# Mutating a minibinder against a GNAT family acetyltransferase

The target is an acetyltransferase (GNAT) family protein from Bacillota.

Target sequence: MQKLDIIYLADNKEFIQTCASWAYGQWGCQSGGTLDRAIEKFTKGANKVSLPITLLALYDTKPAGMISLWESDFDGKLELSPWLASLYVHPFYRHKNIASCLIKELESRASQLGYSNLFLVTEEAKNLYVKYGWTEIEKVNTAYGKASLMMKSLNKKTLIRII

Starting binder: MSREEFEKEVGKYIELVEKIYEMPDLEDKVEGLMNKFDTYVFKYRYTGSEEAQKEALKLFEEIEDYYRKATQ

Predicted starting complex, target first:
């Protein structure tokens, strides 16, 4: 049986260049970024408790995908935190449910850290996130077009924090 | 309803949920509904959506129904 492991980038820093290359190839090169800035981003984001946190998926010990938790990810929405971001699955590992495993694991670890809510922005994957219990709270625009701002409550004790 | 009236309903909901947390079997049954309630309350507070307010109140009623049946 093939084995999927989801691990902290913080414990496996040899994969920082892998994550940076994926993010640069997927997004950074389309928006004026550089590989060096992506490497810096994932170096700073290799944490386990403080944000940012990056999880790496290994499929039979080979890097297959990543996901991150960021304190701030969307211009003009600084009051919303934290954010699910940098979700990527290498094309070779498509159709193995790795994206859903990464999302579920990030939700679990964010809940363990005491976060009550998660946010994300997606241009094309709204239906995937709705399937996993996320709700669109607003339609927004990004550099890549129209998108959905989505939220999921993680709180097992239903305490609503706002007055 | 008004924002003030809705926030009173949220207060009543919180009192109900505190009782539900003492009942593990019921909590498991309604966990998803409680999470959706939280999300719609957030959406209403954040956007002012009247639909979000109505969805939250509907979920409150459903959760109350589960509680009533579990305590009879």
């Amino acid at each position: 049986m093939q084995k999927l492991d989801i691990i902290y980038l913080a414990d496996n820093k040899e994969f920082i260049q892998t994550c940076a290359s994926w993010a640069y190839g997927q997004w950074g090169c389309q928006s004026g970024g550089t590989l060096d800035r992506a490497i810096e981003k994932f170096t700073k984001g290799a944490n386990k408790v403080s944000l940012p946190i990056t999880l790496l998926a290994l499929y039979d010990t080979k890097p297959a995908g990543m996901i991150s938790l960021w304190e701030s990810d969307f211009d003009g929405k600084l009051e919303l935190s934290p954010w699910l971001a940098s979700l990527y699955v290498h094309p070779f590992y498509r159709h193995k449910n790795i994206a859903s495993c990464l999302i579920k694991e990030l939700e679990s670890r964010a809940s363990q850290l005491g976060y009550s809510n998660l946010f994300l922005v997606t241009e094309e994957a709204k239906n995937l996130y709705v399937k996993y219990g996320w709700t669109e709270i607003e339609k927004v625009n990004t550099a890549y077009g129209k998108a959905s701002l989505m939220m999921k409550s993680l709180n097992k004790k239903t305490l609503i924090r706002i007055i | 309803m008004s924002r003030e009236e809705f926030e009173k309903e949220v207060g009543k909901y919180i009192e109900l949920v505190e009782k539900i947390y003492e009942m593990p079997d019921l909590e498991d049954k309604v966990e998803g509904l409680m999470n959706k309630f939280d999300t719609y309350v957030f959406k209403y507070r954040y956007t002012g959506s009247e639909e979000a307010q109505k969805e939250a109140l509907k979920l409150f009623e459903e959760i109350e129904d589960y509680y009533r049946k579990a305590t009879q």

All structures and binding effects described here are computed predictions, not experimental findings.

## Trial 1: Phe42Tyr

Phe42, on binder helix 2, rests against the target's Leu80, Phe119, Ile137 and Met151. Phe42Tyr is a predicted setback, and the starting design remains the running best. The variant cannot be placed reliably, perhaps because this nonpolar patch offers the hydroxyl no partner.

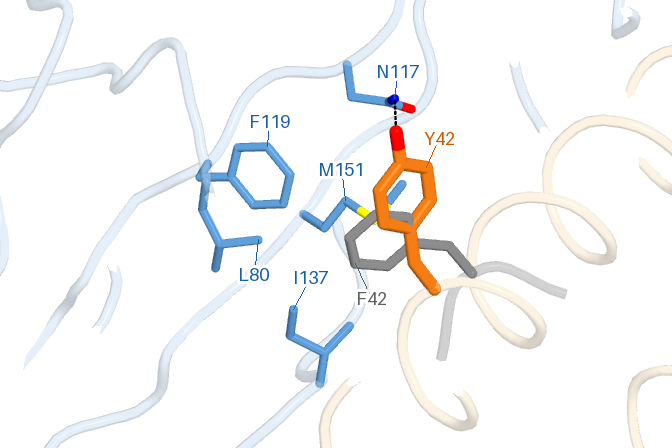
Phe42Tyr near target Leu80, Phe119, Ile137 and Met151, with the old side chain gray, the new one orange and target residues blue. Only one of the repeated predictions is pictured each time, with dashes for its possible hydrogen bonds; the text follows the consensus of the predictions, so the two can differ.

## Trial 2: Tyr46Arg

Tyr46, on helix 2, hydrogen-bonds to target Lys77 and Glu79 and touches Leu80. With arginine here, the expected result is improved binding, and the mutation is kept. Arg46 gives up those hydrogen bonds but still meets Leu80 and forms a salt bridge with target Glu138, the likely source of the gain.

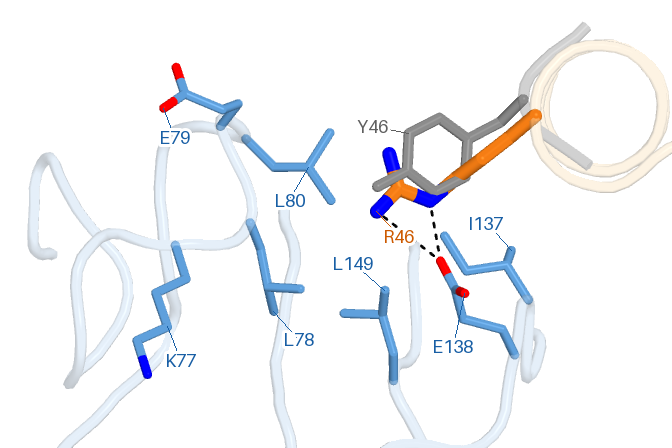
Tyr46Arg with target Lys77, Glu79, Leu80 and Glu138.

## Trial 3: Asp38Leu/Arg45Ile

On helix 2, Asp38 hydrogen-bonds to target Ser153 and contacts Leu159 and Ile162, while Arg45 touches target Ile163. With both mutations, the modelled binder holds the target far less firmly, and they are discarded. No dependable pose emerges. Losing polar groups may matter, but neither mutation can be blamed individually.

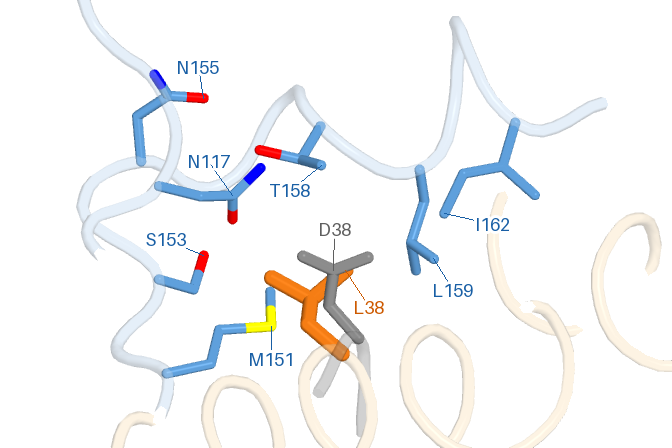
Asp38Leu with target Ser153, Leu159 and Ile162.

## Trial 4: Arg46Lys

Binder Arg46 lies between the target's Leu80 and Glu138. Arg46Lys is predicted to be strongly affinity-lowering, so arginine stays. The variant's placement is uncertain. Since the charge is conserved, arginine's longer reach and broad, hydrogen-bonding guanidinium group probably matter.

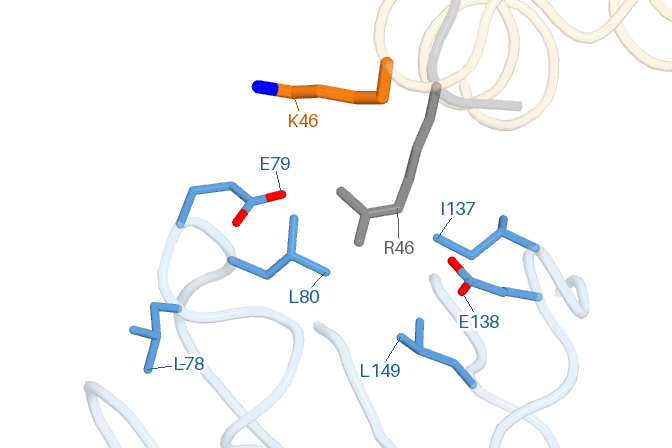
Arg46Lys with target Leu80 and Glu138.

## Trial 5: Thr39Met/Arg46Lys

Thr39, on helix 2, touches target Thr135 and Met151, and Arg46 pairs with target Glu138. This variant's predicted affinity sinks far below the running best, and it is dropped. Again no reliable complex forms. Arg46Lys alone does comparable damage, so little can be concluded about methionine at 39.

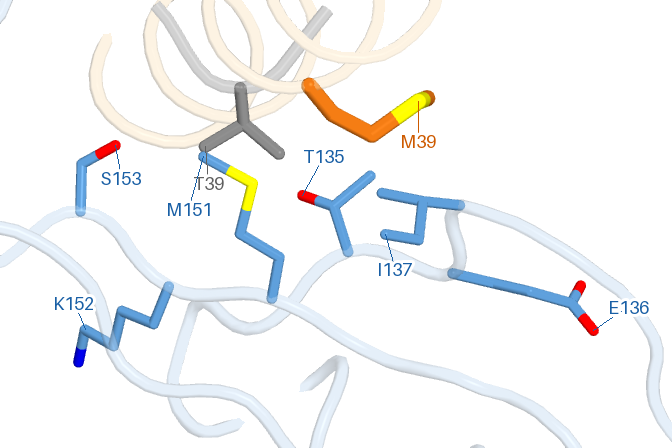
Thr39Met with target Thr135, Met151 and Ser153.

## Trial 6: Thr39Val

Binder Thr39 meets target Thr135 and Met151 with no hydrogen bond evident. In the model, Thr39Val appears to boost binding, and it joins the running best. Valine retains both contacts and adds target Lys152 and Ser153. Replacing a hydroxyl with a methyl preserves the branched shape and probably makes burial against these strands easier.

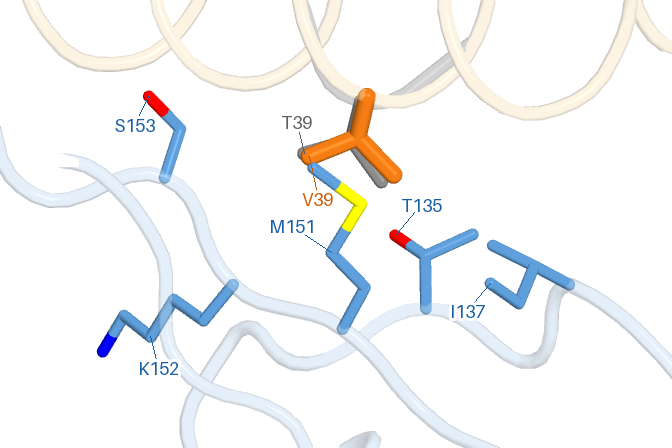
Thr39Val with target Thr135, Met151, Lys152 and Ser153.

## Trial 7: Lys36Ile

Lys36, on helix 2, hydrogen-bonds to target Thr135. Lys36Ile amounts to a predicted setback and is not kept. Isoleucine only grazes Thr135, apparently offering too little contact to make up for the hydrogen bond.

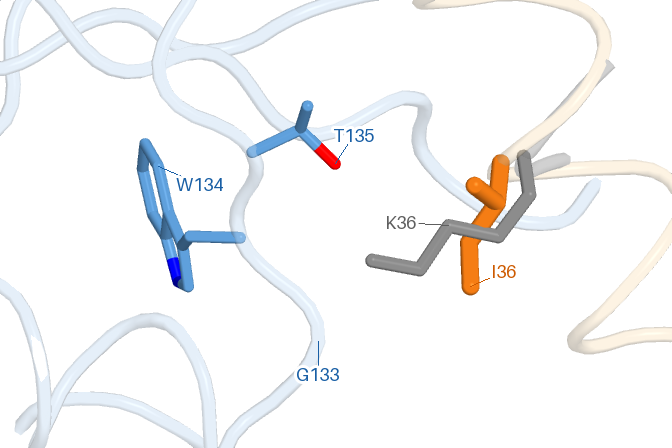
Lys36Ile with target Gly133, Trp134 and Thr135.

## Trial 8: Val10Ile

Val10, on helix 1, has no consistent contact with the target. Were the binder to take on Val10Ile, essentially no change in binding would be expected, so valine stays. Ile10 and binder Ile14 reach target Ile163, but contacts at the very end of the chain seem to add little.

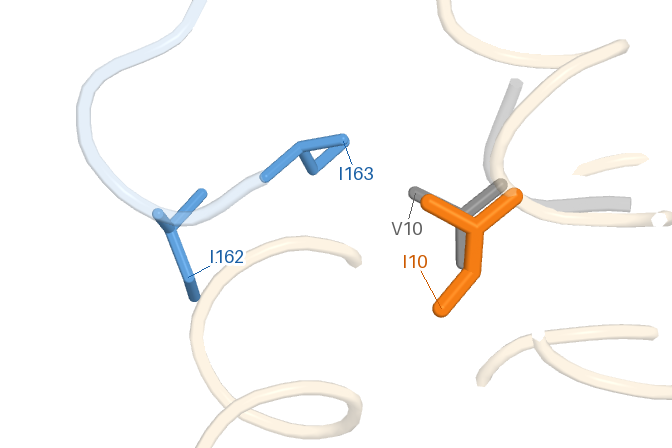
Val10Ile with target Ile162 and Ile163.

## Trial 9: Val17Ala

Val17, also on helix 1, makes no lasting target contact. With Val17Ala, the binder is predicted to hold the target about as firmly, and the running best is unchanged. Alanine is likewise out of contact, which may explain the tolerance.

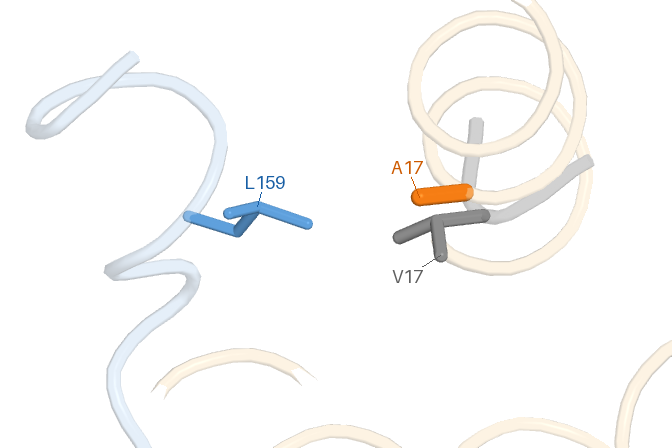
Val17Ala with target Leu159.

## Trial 10: Val17Ala/Asp38Asn

Binder Val17 stands clear of the target, while Asp38, in the current model, forms a salt bridge with target Arg161. The pair is computed to be affinity-enhancing, and both mutations are carried forward.

Ala17 remains out of contact. Asn38 hydrogen-bonds to the backbone of target Asn155 and Lys156 and touches Leu159. Binder Glu27, Met34 and Asn35 also engage Lys156. Because Val17Ala alone is neutral, asparagine is the likelier cause: unlike a carboxylate, its amide can donate hydrogen bonds as well as accept them, which suits exposed backbone.

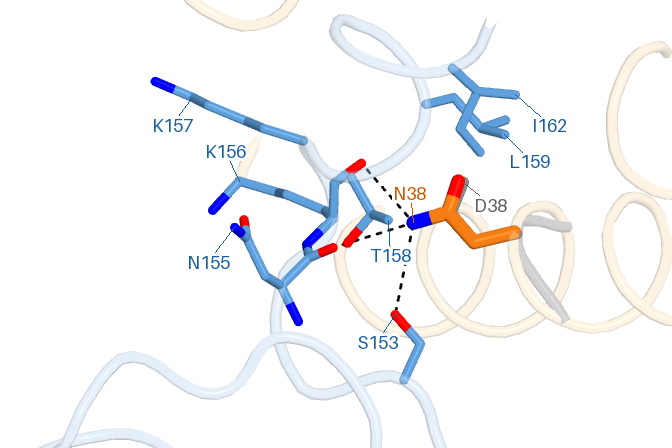
Asp38Asn with target Asn155, Lys156 and Leu159.

## Trial 11: Asn35Ala

Asn35, on helix 2, touches target Ser153 and hydrogen-bonds to the backbone of Lys156. The variant's computed affinity falls below the running best, so asparagine is retained. Alanine merely brushes Ser153, binder Asn38 loses its bond to target Asn155, and binder Ile14 and Phe37 lose target Leu159. Asn35 may therefore help position this loop for its neighbours.

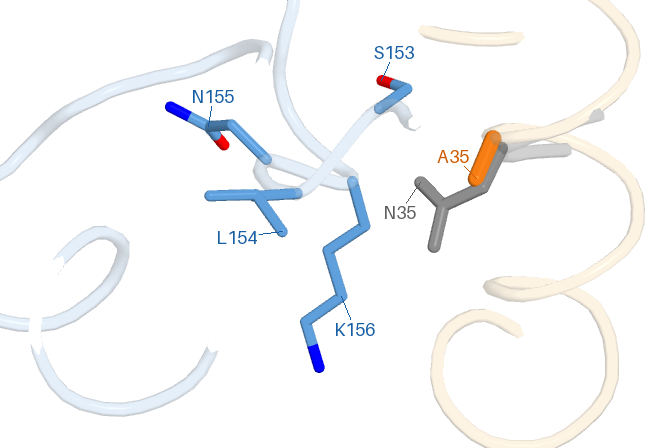
Asn35Ala with target Ser153, Asn155 and Lys156.

## Trial 12: Tyr66Leu

Tyr66 lies on helix 3, away from the target. According to the prediction, Tyr66Leu improves binding, and it is adopted. Leucine makes no target contact either, yet binder Glu15 gains a salt bridge with target Arg161, while Asn35 and Arg45 gain hydrogen bonds to target Ser153 and the Ile160 backbone, respectively. The effect seems indirect, and the contacts do not reveal how it arises.

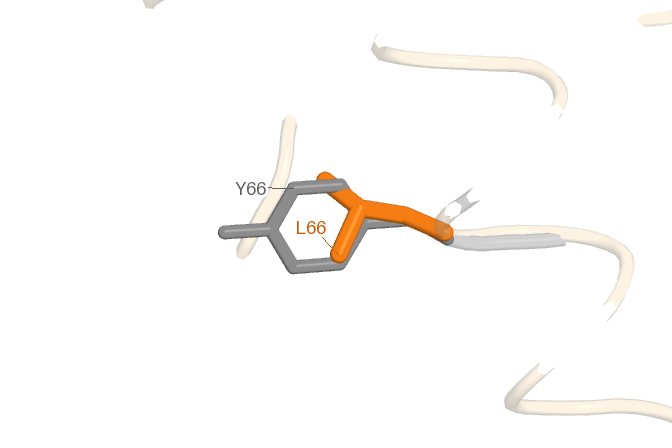
Tyr66Leu, with no target residue close enough to be drawn.

## Trial 13: Val41Met

Val41, on helix 2, sits against target Leu159. Val41Met is a large predicted setback and is set aside. Methionine finds no stable contact, binder Val10 loses Leu159, and binder Ile14 loses target Ile160 and Arg161. The longer side chain may disturb the seating of the target's C-terminal tail between helices 1 and 2.

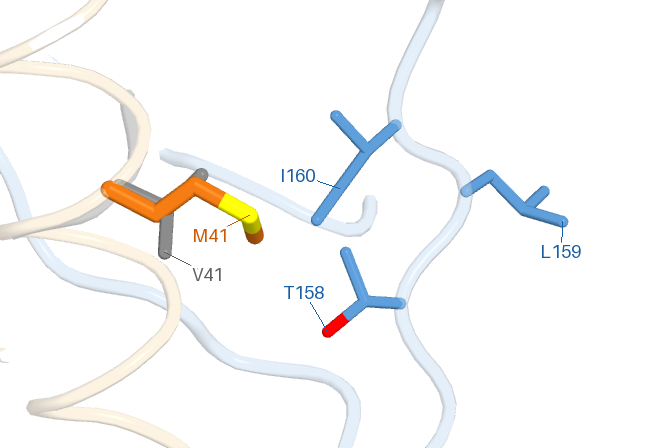
Val41Met with target Thr158, Leu159 and Ile160.

## Trial 14: Glu27Phe

Glu27, on helix 2, forms a salt bridge with target Lys156. Phenylalanine here would bring a large expected loss of binding, so glutamate stays. The ring touches target Lys156 and Lys157, and binder Asn35 gains backbone hydrogen bonds, but helix 1 loses contacts with target Leu159 and Arg161. Nonpolar contact seems a poor substitute for pairing with the lysine's charge.

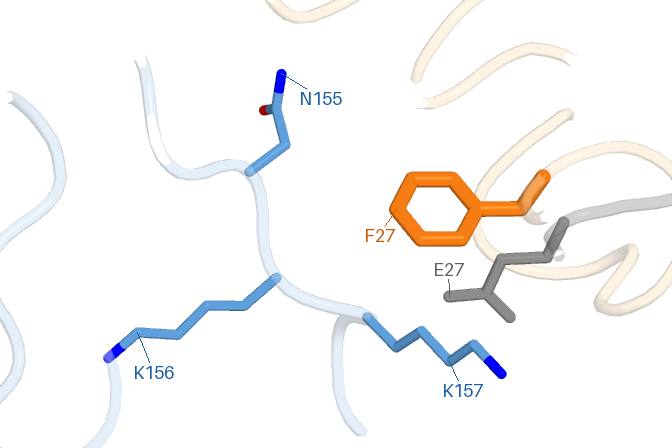
Glu27Phe with target Asn155, Lys156 and Lys157.

## Trial 15: Phe42Arg

Binder Phe42 still covers the target's Leu80, Phe119, Ile137 and Met151. With Phe42Arg, the modelled grip is far weaker, and the mutation is rejected. No trustworthy pose is found. Together with the tyrosine result, this suggests that the patch resists polar groups, especially charged ones.

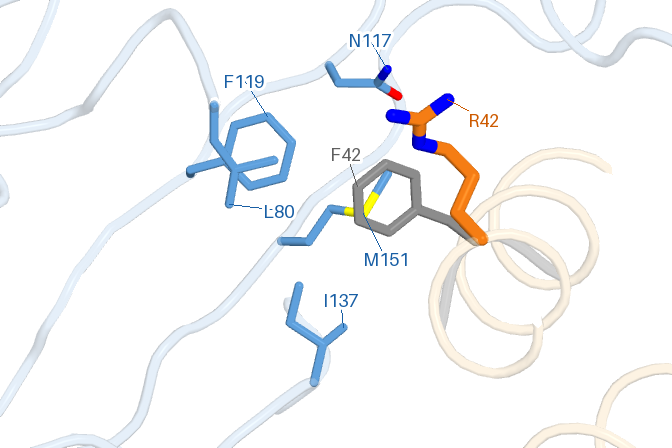
Phe42Arg, laid onto the earlier design's pose, with target Leu80, Phe119, Ile137 and Met151.

## Trial 16: Tyr21Glu/Lys58Arg

Tyr21, on helix 1, hydrogen-bonds to the backbone of target Lys156 and touches Lys156 and Lys157. Lys58, on helix 3, has no regular target contact. The pair is predicted to be roughly affinity-preserving and is not carried forward. Arg58 stays out of contact, while Glu21 forms a salt bridge with Lys157. That gain may be offset by the lost hydrogen bond and the loss of binder Glu15's bridge to target Arg161.

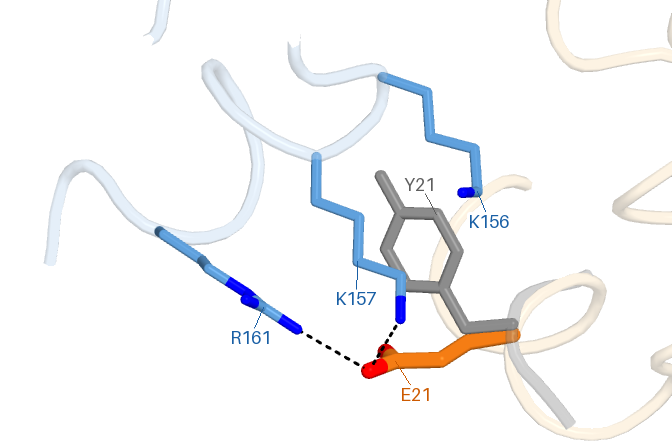
Tyr21Glu with target Lys156, Lys157 and Arg161.

## The final design

The overall best is the design from trial 12, carrying Val17Ala/Asp38Asn/Thr39Val/Tyr46Arg/Tyr66Leu. It is predicted to bind far better than the starting design, with a confidently modelled interface.

Final binder: MSREEFEKEVGKYIELAEKIYEMPDLEDKVEGLMNKFNVYVFKYRRTGSEEAQKEALKLFEEIEDLYRKATQ

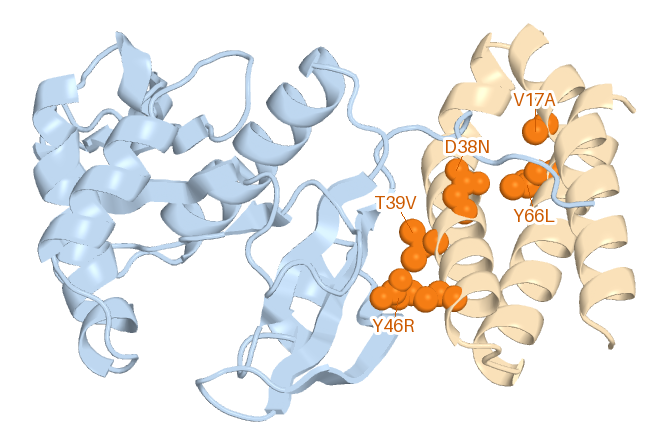
The final complex, with the target pale blue, the binder pale orange and side chains that differ from the start as orange spheres.

## What the target wants from a binder

The predictions favor an interface carried mainly by helix 2. Against the target's strands, they favor phenylalanine at binder position 42 for the Leu80, Phe119, Ile137 and Met151 patch, valine at 39 beside Met151, and arginine at 46 to reach Glu138. Lysine at 36 does better than isoleucine near target Thr135.

Along the target's C-terminal tail, they favor asparagines at binder positions 35 and 38 to hydrogen-bond with the backbone, glutamate at 27 to pair with Lys156, and a compact valine at 41 against Leu159. Helix 1 supports this tail but tolerates the substitutions tried at 10, 17 and 21. Leucine at 66 appears to help from a distance.

The models argue against polar groups at 42, lysine at 46, methionine at 41, and nonpolar replacements that remove a hydrogen bond or salt bridge at 27, 35 or 36.